# An antibody Fv against a PepSY domain-containing protein

Our starting design is an antibody Fv facing a PepSY domain-containing protein from a Gammaproteobacteria bacterium. Structures and effects on binding all come from computation, not measurement.

Target: MDNSEAIEILSEELDKYRGKAYSELKTLATGQPIGKEVRTYNDADYNVEVVVDWVDQPDGNIKVLAFIEDGEMRSFFPLSKQFIKTPEDTFLED

Starting design: VH: QVQLVQSGAEVKKPGASVKVSCKASGYSIRLFVMHWVRQAPGQGLEWMGEIFDYFNYINYNEKFKSRVTMTRDTSTSTVYMELSSLRSEDTAVYYCARLWDSSRTDLWGQGTTVTVSS VL: DIQMTQSPSSLSASVGDRVTITCRASQGIDSFLAWYQQKPGKAPKLLIYSADTLHTGVPSRFSGSGSGTDFTFTISSLQPEDIATYYCQQLDSPPYTFGQGTKLEIK

In silico complex, binder last:
Amino acid sequence: MDNSEAIEILSEELDKYRGKAYSELKTLATGQPIGKEVRTYNDADYNVEVVVDWVDQPDGNIKVLAFIEDGEMRSFFPLSKQFIKTPEDTFLED
Amino acid sequence: QVQLVQSGAEVKKPGASVKVSCKASGYSIRLFVMHWVRQAPGQGLEWMGEIFDYFNYINYNEKFKSRVTMTRDTSTSTVYMELSSLRSEDTAVYYCARLWDSSRTDLWGQGTTVTVSS
Amino acid sequence: DIQMTQSPSSLSASVGDRVTITCRASQGIDSFLAWYQQKPGKAPKLLIYSADTLHTGVPSRFSGSGSGTDFTFTISSLQPEDIATYYCQQLDSPPYTFGQGTKLEIK
């Protein structure tokens, strides 16, 4: 896996969710994965999975977590990025 | 208030087992990886393994794999680390640490001192 | 396993000094490196992640740089409260090893 390329794909996919208002993210906060296959110019296949769920309690902060892996299964935790959005429609980065 | 609160200090004899708990307050452990790290007196930090509830994923440092067991209870937002067949060199402070994502451990428990002596 | 070699092992400096600590990985780890501060009796505290990104709430006198195998941690103007032991950790592949630490003292 090309880590540079994978980070770009993760960032692009996550940006789509960053653009959503809290009220929309709330409808997606099911804790179930949303999967997507991404093919690059170099014929690399990546699988991106996005999970949207509550950080603690419903109607509180929402975490959006994205993972990426290639068809070459890693034996350890995949590369990931995330953000947290508050009910006030602001981002909590740390 | 977000914090990791670990169980209290333990004194054990060689050959015994210890189970350390790490309770997450203010967040659910479901979507955060937890690392376990130990530090022997006057020494550096040693990574022991990681657990992630969402994937039911566990990965141990090979050094400890035959003796360590990591479990969790999502309903109480608690992670556990059990180390068996204790030796004097297992005397250390044991920490749990949360990963924000794959790049950073942003939150640490206060540590649990385990003393192994005959 | 990836070995992380920190240098120096200990260091004594005056308030206001520029302090530099290095960390070398035995193989390439891209930018998957974190720096921690640990004070006696306390858990480590994250300062820098992804080699060069300052964690929220950390004073701007702390910085990091590097990629691949060679990494540098810098305190631009040493303060009395910076007495601690500093660790690097690689987060590229398990086991996620730490450097042996650098003990920083103030004269």

Numbering runs sequentially along each chain, following no antibody scheme. H: and L: mark the heavy and light chains; unprefixed residues belong to the target.

The first heavy-chain loop, CDR-H1, lies across the target's strands, with H:Leu31 against Val51, Lys63 and Leu65. CDR-H2 brings aromatic rings to Phe67, Phe76 and Phe77. In CDR-H3, H:Trp100 rests on Gln82, Ile84 and Asp94, while H:Ser102 hydrogen-bonds to Ser80. The light chain reaches the helix residue Asn3, along with Phe76, Leu79 and Asp94. This design is our first running best.

## The heavy chain over the target's strands

Step 1. How does predicted affinity change with H:V33F and H:Y54L?

Prediction: it falls. Position H:33 meets Phe77 with either side chain. In CDR-H2, leucine keeps H:Tyr54's contact with Val51 but has no hydroxyl to hydrogen-bond with Glu49, a plausible cost.

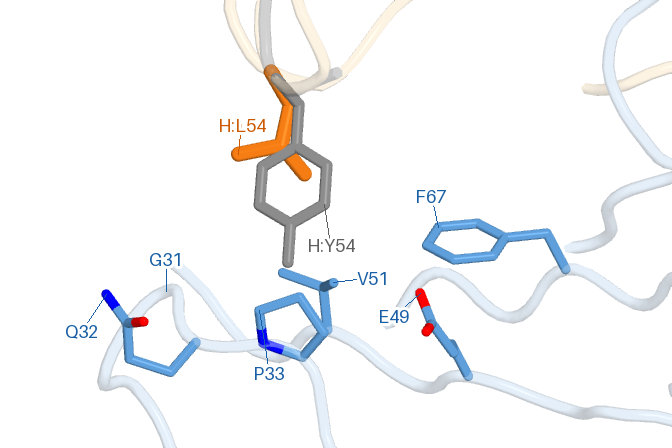
H:Y54L near Glu49, Val51 and Phe67, with the old side chain gray, the new one orange and target residues blue. These views use one predicted model apiece and draw its polar contacts as dashes; the description keeps to bonds found in a majority of the models.

Step 2. For predicted binding, are H:F32D, H:W100M and L:Y49K a gain, a loss or neutral?

Prediction: a large loss, with no reliable placement on the target. The replacements remove the ring against Lys63 and the broad indole over Gln82, Ile84 and Asp94; the framework residue L:Tyr49 only grazed Asp94. Lost aromatic packing may be responsible.

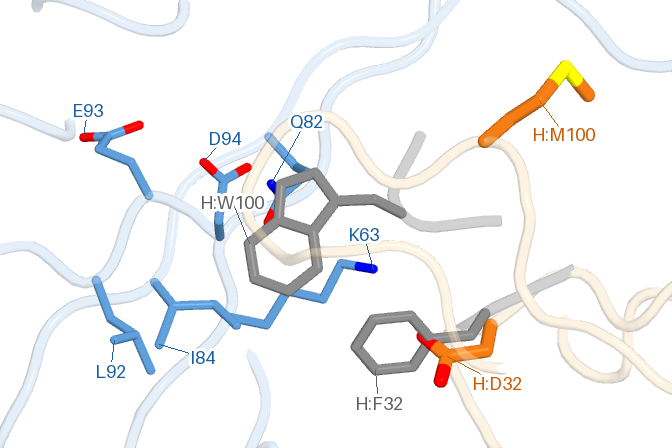
H:W100M and H:F32D overlaid on the earlier pose, near Lys63, Gln82, Ile84 and Asp94.

Step 3. Are H:Y27R, H:L31W and L:S93F likely to harm binding?

Prediction: yes, likely harmful. H:Arg27 forms a salt bridge with Asp94, and L:Phe93 meets Phe76 as serine did. H:Trp31 adds Asp53 to leucine's contacts but loses the backbone hydrogen bond to Lys63. The backbone bond between H:Ser28 and Val55 also goes, so the added bulk may unseat CDR-H1.

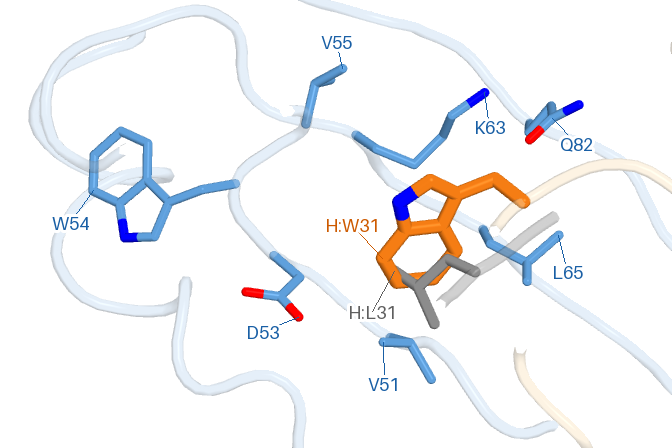
H:L31W among Val51, Asp53, Lys63 and Leu65.

Step 4. Where do H:R30Y, H:F55L and L:D92Y stand against the running best in predicted binding?

Prediction: ahead, and all three are carried forward. H:Tyr30 gives up arginine's salt bridge with Asp53 to lie against Gly31 and hydrogen-bond to its backbone, which a glycine leaves accessible. H:Leu55 covers Phe67 and Phe77 as phenylalanine did, while L:Tyr92 only brushes Asn3 and Phe76. We cannot separate their contributions.

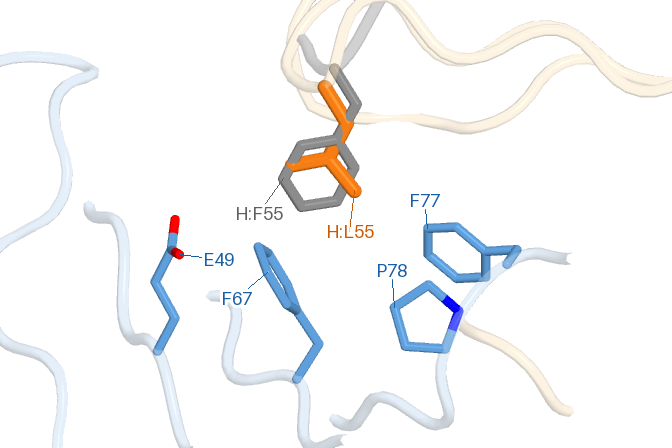
H:F55L beside Phe67, Phe77 and Pro78.

## CDR-H2, CDR-H3 and the light chain

Step 5. True or false: H:L55E and H:D101E strengthen predicted binding.

Prediction: false; it gets much weaker. H:Glu55 trades hydrophobic contact with Phe67 and Phe77 for a negative charge near Glu49, which probably repels it. The longer H:Glu101 reaches Lys81, which aspartate only skimmed, but CDR-H1 loses its bonds to Val55 and Gly31.

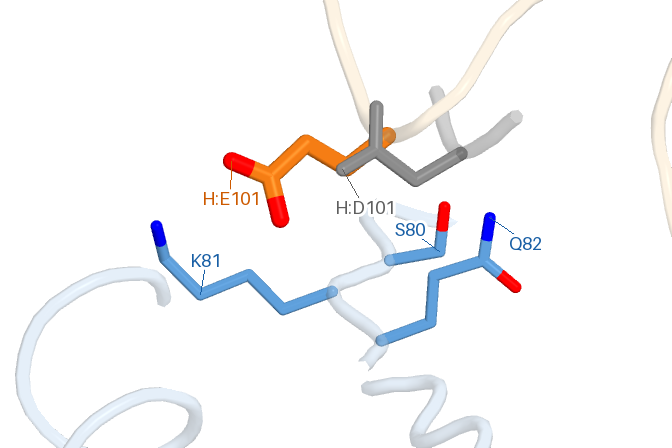
H:D101E beside Ser80, Lys81 and Gln82.

Step 6. What happens to predicted affinity with H:L55E and L:Y92S?

Prediction: it falls sharply. L:Ser92, like tyrosine, makes only glancing contact. H:Glu55 again sits near Glu49, and the same CDR-H1 bonds disappear, although H:Tyr30 finds Asp53. The shared glutamate is the natural suspect.

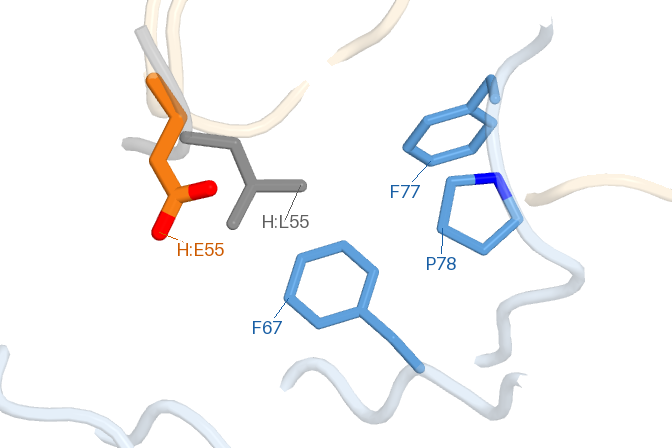
H:L55E next to Phe67, Phe77 and Pro78.

Step 7. How should we label H:D101K with L:F32V: predicted gain, loss or neutral?

Prediction: a large loss. Valine in CDR-L1 gives up the ring's contacts with Asn3 and Leu79, and H:Lys101 makes a backbone hydrogen bond to Gln82. The Fv shifts, gaining contacts at Asp56 while CDR-H1 loses its hold on Val55, Gly31 and Lys63. Either replacement could drive the move.

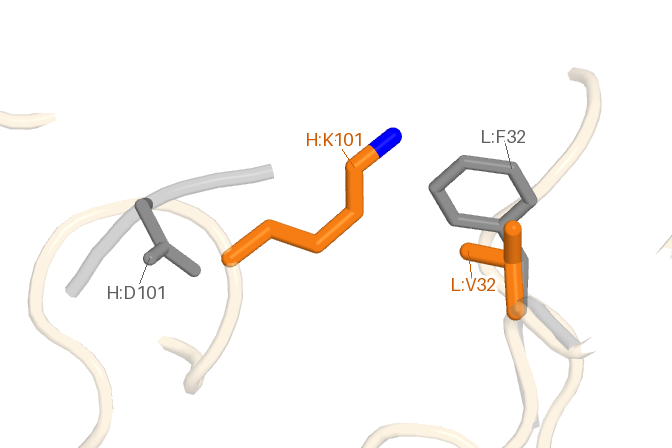
H:D101K and L:F32V, with the old binder overlaid on the new pose and no target residue near enough to draw.

Step 8. Should we expect H:Y54L, H:L55E and L:H55R to hurt binding?

Prediction: yes, badly, and the Fv finds no dependable pose. H:Tyr54 had bonded to Glu49 and covered Pro33, Val51 and Phe67, with H:Leu55 alongside; L:His55 had no consistent contact. Losing the hydroxyl while adding an acid probably suits the Glu49 region poorly.

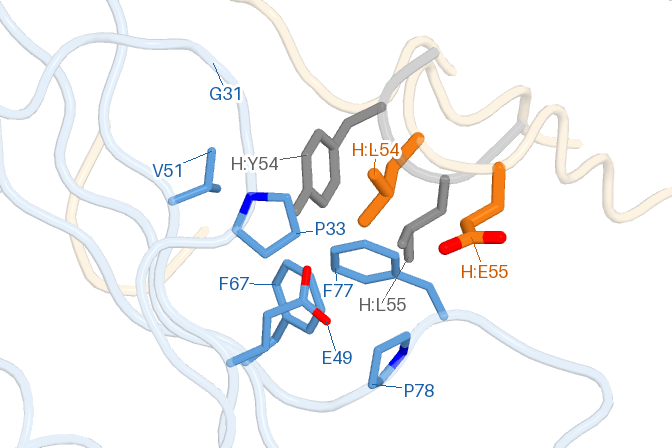
H:Y54L and H:L55E overlaid on the earlier pose, near Glu49, Val51, Phe67 and Phe77.

## The rim near Asp56 and Asp94

Step 9. Where do H:S28L and L:F32L place the design in predicted binding?

Prediction: far behind the running best. H:Leu28 keeps the backbone bond to Val55 and adds contact with Asp56, but H:Tyr30 loses its bond to Gly31. L:Leu32 leaves Leu79 and scarcely reaches Asn3. As with valine, a smaller aliphatic group may be a poor substitute for the ring.

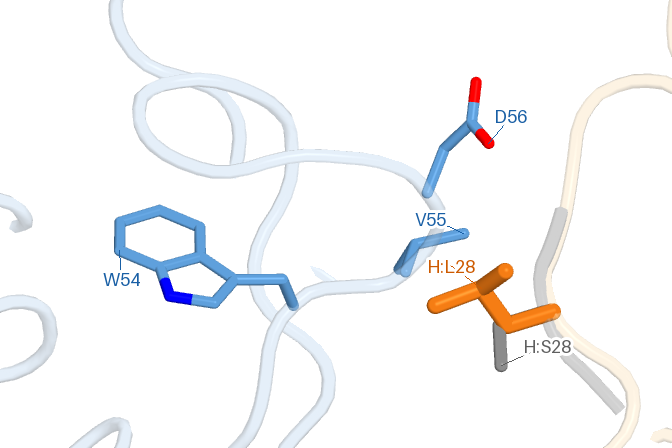
H:S28L beside Trp54, Val55 and Asp56.

Step 10. True or false: H:G26D, L:T56L and L:Y96W improve predicted binding.

Prediction: false; it is essentially unchanged, and the running best stays. H:Asp26 brings a like charge near Asp56, L:Leu56 swaps threonine's hydrogen bond to Glu93 for packing, and L:Trp96 closes on Phe76. These effects may cancel, or each may be small.

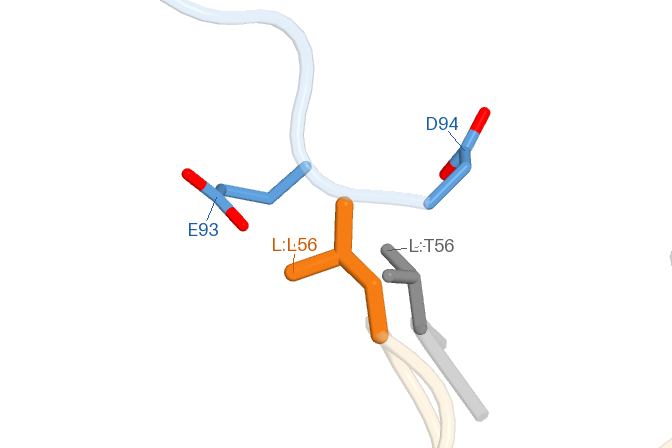
L:T56L beside Glu93 and Asp94.

Step 11. How does predicted affinity respond to H:Y27K and L:T56N?

Prediction: it drops steeply. Lysine, like the tyrosine before it, only grazes Asp56, and L:Asn56 loses the bond to Glu93. Yet step 10 tolerated losing that bond. H:Tyr30 and H:Leu31 both shed contacts, suggesting that H:Tyr27 helps shape CDR-H1, which would also fit step 3.

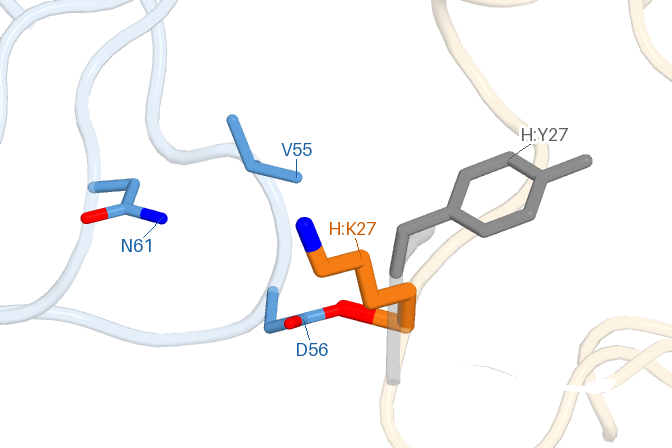
H:Y27K near Val55, Asp56 and Asn61.

Step 12. Gain, loss or neutral: what is expected of H:F32Y with L:H55R?

Prediction: a gain, and both join the running best. H:Tyr32 preserves the ring against Lys63. L:Arg55 makes only light contact with Asp94, but H:Trp100 now packs against that aspartate and H:Arg104 forms a salt bridge with it. Positive charge plausibly suits this acidic end of the target, though neither replacement is tested alone.

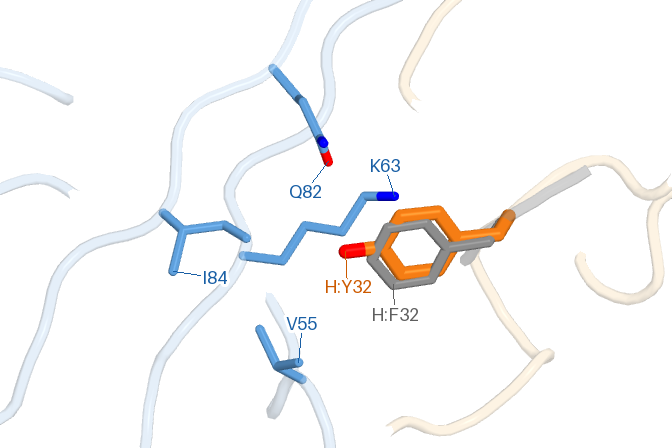
H:F32Y near Val55, Lys63, Gln82 and Ile84.

## Around the Phe77 loop and the Gln82 strand

Step 13. Are H:F52K, H:Y57Q and L:T56D likely to damage binding?

Prediction: yes, severely; no trustworthy pose emerges. Polar side chains replace the rings that covered Phe67, Phe76 and Phe77, and H:Tyr57's bond to the Phe77 backbone is given up. Lysine is probably ill-suited to this hydrophobic patch, and L:Asp56 adds an acid where threonine brushed Asp94.

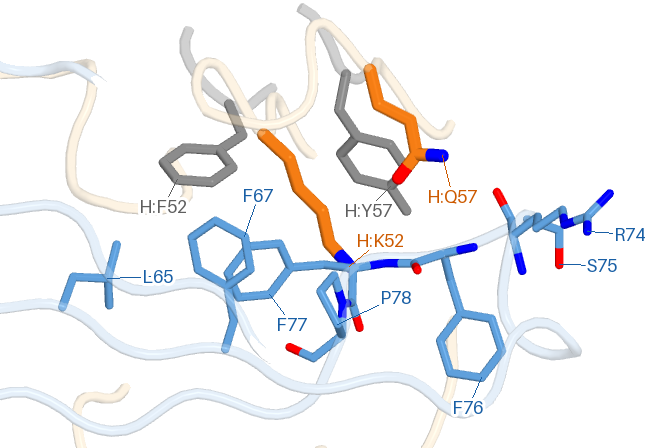
H:F52K and H:Y57Q overlaid on the earlier pose, near Phe67, Phe76 and Phe77.

Step 14. Where do H:L55E and H:D106N stand in predicted binding?

Prediction: far behind the running best, without a settled pose. Asparagine removes a like charge near Asp94, which ought to help. H:Leu55 has no stable contact in the running best, so introducing an acid near Glu49 seems a likelier cause than lost packing.

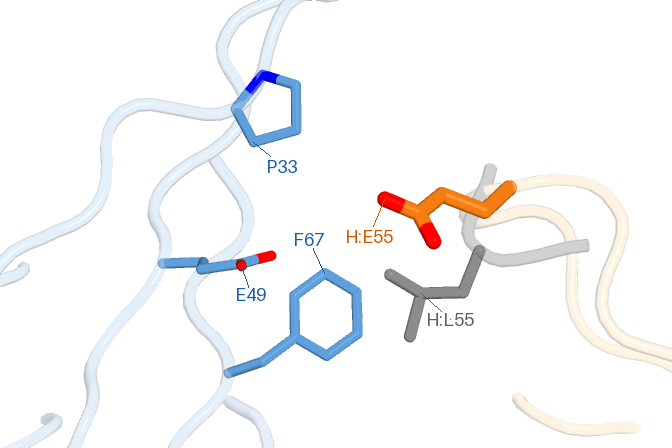
H:L55E near Pro33, Glu49 and Phe67.

Step 15. True or false: H:V33F and H:T105I strengthen predicted binding.

Prediction: true, and both are kept. H:Phe33 meets Pro78 where valine met Phe77, and aromatic rings often pack well on proline. H:Leu55 and H:Tyr57 also settle on Pro78, and H:Asp101 bonds to the Gln82 backbone, while H:Phe52's packing and H:Tyr57's bond at Phe77 lapse. Position H:105 makes no lasting contact either way. H:V33F also appeared in step 1, so its companions or background evidently matter.

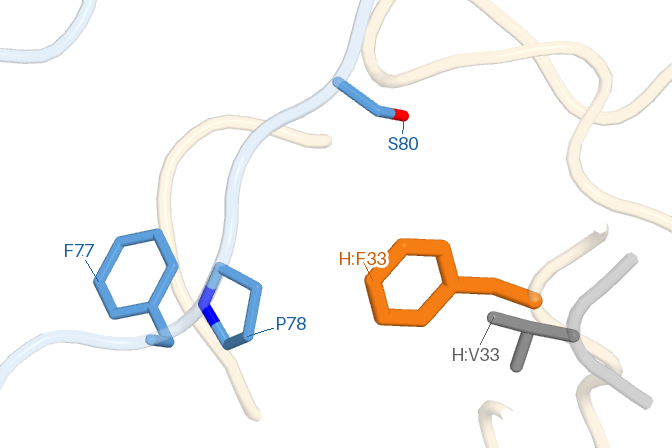
H:V33F beside Phe77, Pro78 and Ser80.

Step 16. What do H:Y30W, H:D101M and L:R55W do to predicted affinity?

Prediction: it plunges, and the pose becomes uncertain. The replacements remove the tyrosine bonded to Gly31, the aspartate bonded to Gln82 and the positive charge near Asp94. Larger hydrophobic surfaces probably cannot stand in for these polar groups.

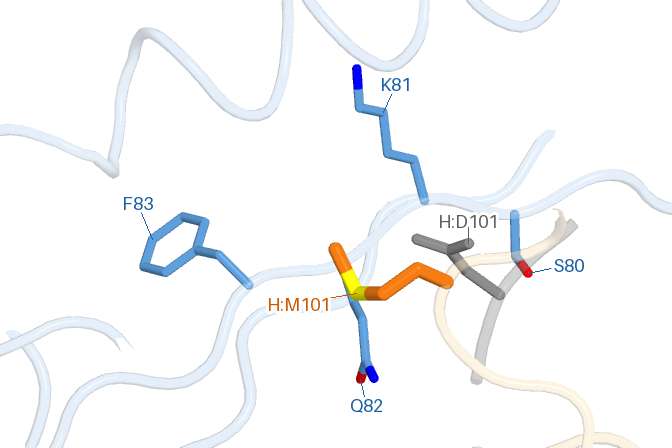
H:D101M overlaid on the earlier pose, near Ser80, Lys81 and Gln82.

Step 17. Do H:Y57L and H:R104H count as a predicted gain, a loss or neutral?

Prediction: neutral, so neither is kept. H:Leu57 meets Phe76 where tyrosine met Pro78, and H:His104 exchanges the Asp94 salt bridge for a hydrogen bond and packing. Each retains a target partner, which may explain the tolerance.

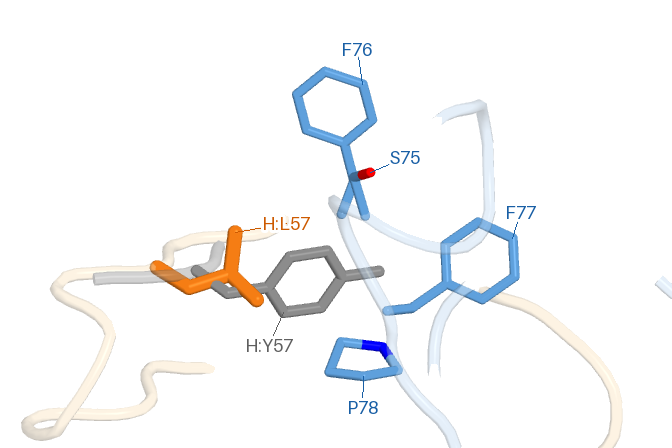
H:Y57L near Phe76, Phe77 and Pro78.

## The whole interface

The overall best comes from step 15 and carries H:R30Y, H:F32Y, H:V33F, H:F55L, H:T105I, L:H55R and L:D92Y. Its interface is confidently modelled, and its predicted binding is far better than the starting design's.

Final design: VH: QVQLVQSGAEVKKPGASVKVSCKASGYSIYLYFMHWVRQAPGQGLEWMGEIFDYLNYINYNEKFKSRVTMTRDTSTSTVYMELSSLRSEDTAVYYCARLWDSSRIDLWGQGTTVTVSS VL: DIQMTQSPSSLSASVGDRVTITCRASQGIDSFLAWYQQKPGKAPKLLIYSADTLRTGVPSRFSGSGSGTDFTFTISSLQPEDIATYYCQQLYSPPYTFGQGTKLEIK

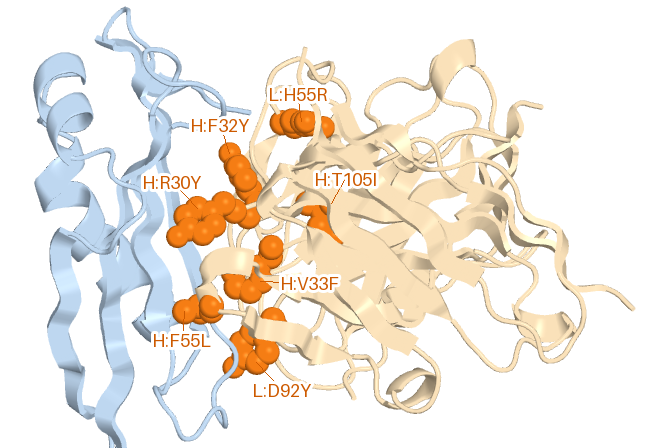
The whole final complex, with the target pale blue, the binder pale orange and side chains that differ from the start as orange spheres.

What does this target want? Because replacements came in groups, the answer is an inference. Over the strands, the predictions favor a well-seated CDR-H1: H:Tyr27 and H:Ser28 at Val55, H:Tyr30 at Gly31, leucine at H:31 and an aromatic ring at H:32 against Lys63. H:Tyr54 supplies both packing and a hydroxyl for Glu49.

Around Phe67, Phe77 and Pro78, they favor hydrophobic side chains at H:33, H:52, H:55 and H:57. CDR-H3 holds the Ser80 to Ile84 strand through H:Trp100's broad ring and hydrogen bonds from H:Asp101 and H:Ser102. Asp94 suits a positive charge or hydrogen-bond donor at H:104, and L:Phe32 and L:Tyr92 cover Asn3.

The predictions argue against an acid at H:55, stripping the rings from H:54, H:100 or L:32, and replacing H:Tyr27 or H:Asp101. They also disfavor new contacts bought at the cost of CDR-H1's hydrogen bonds to the target's backbone.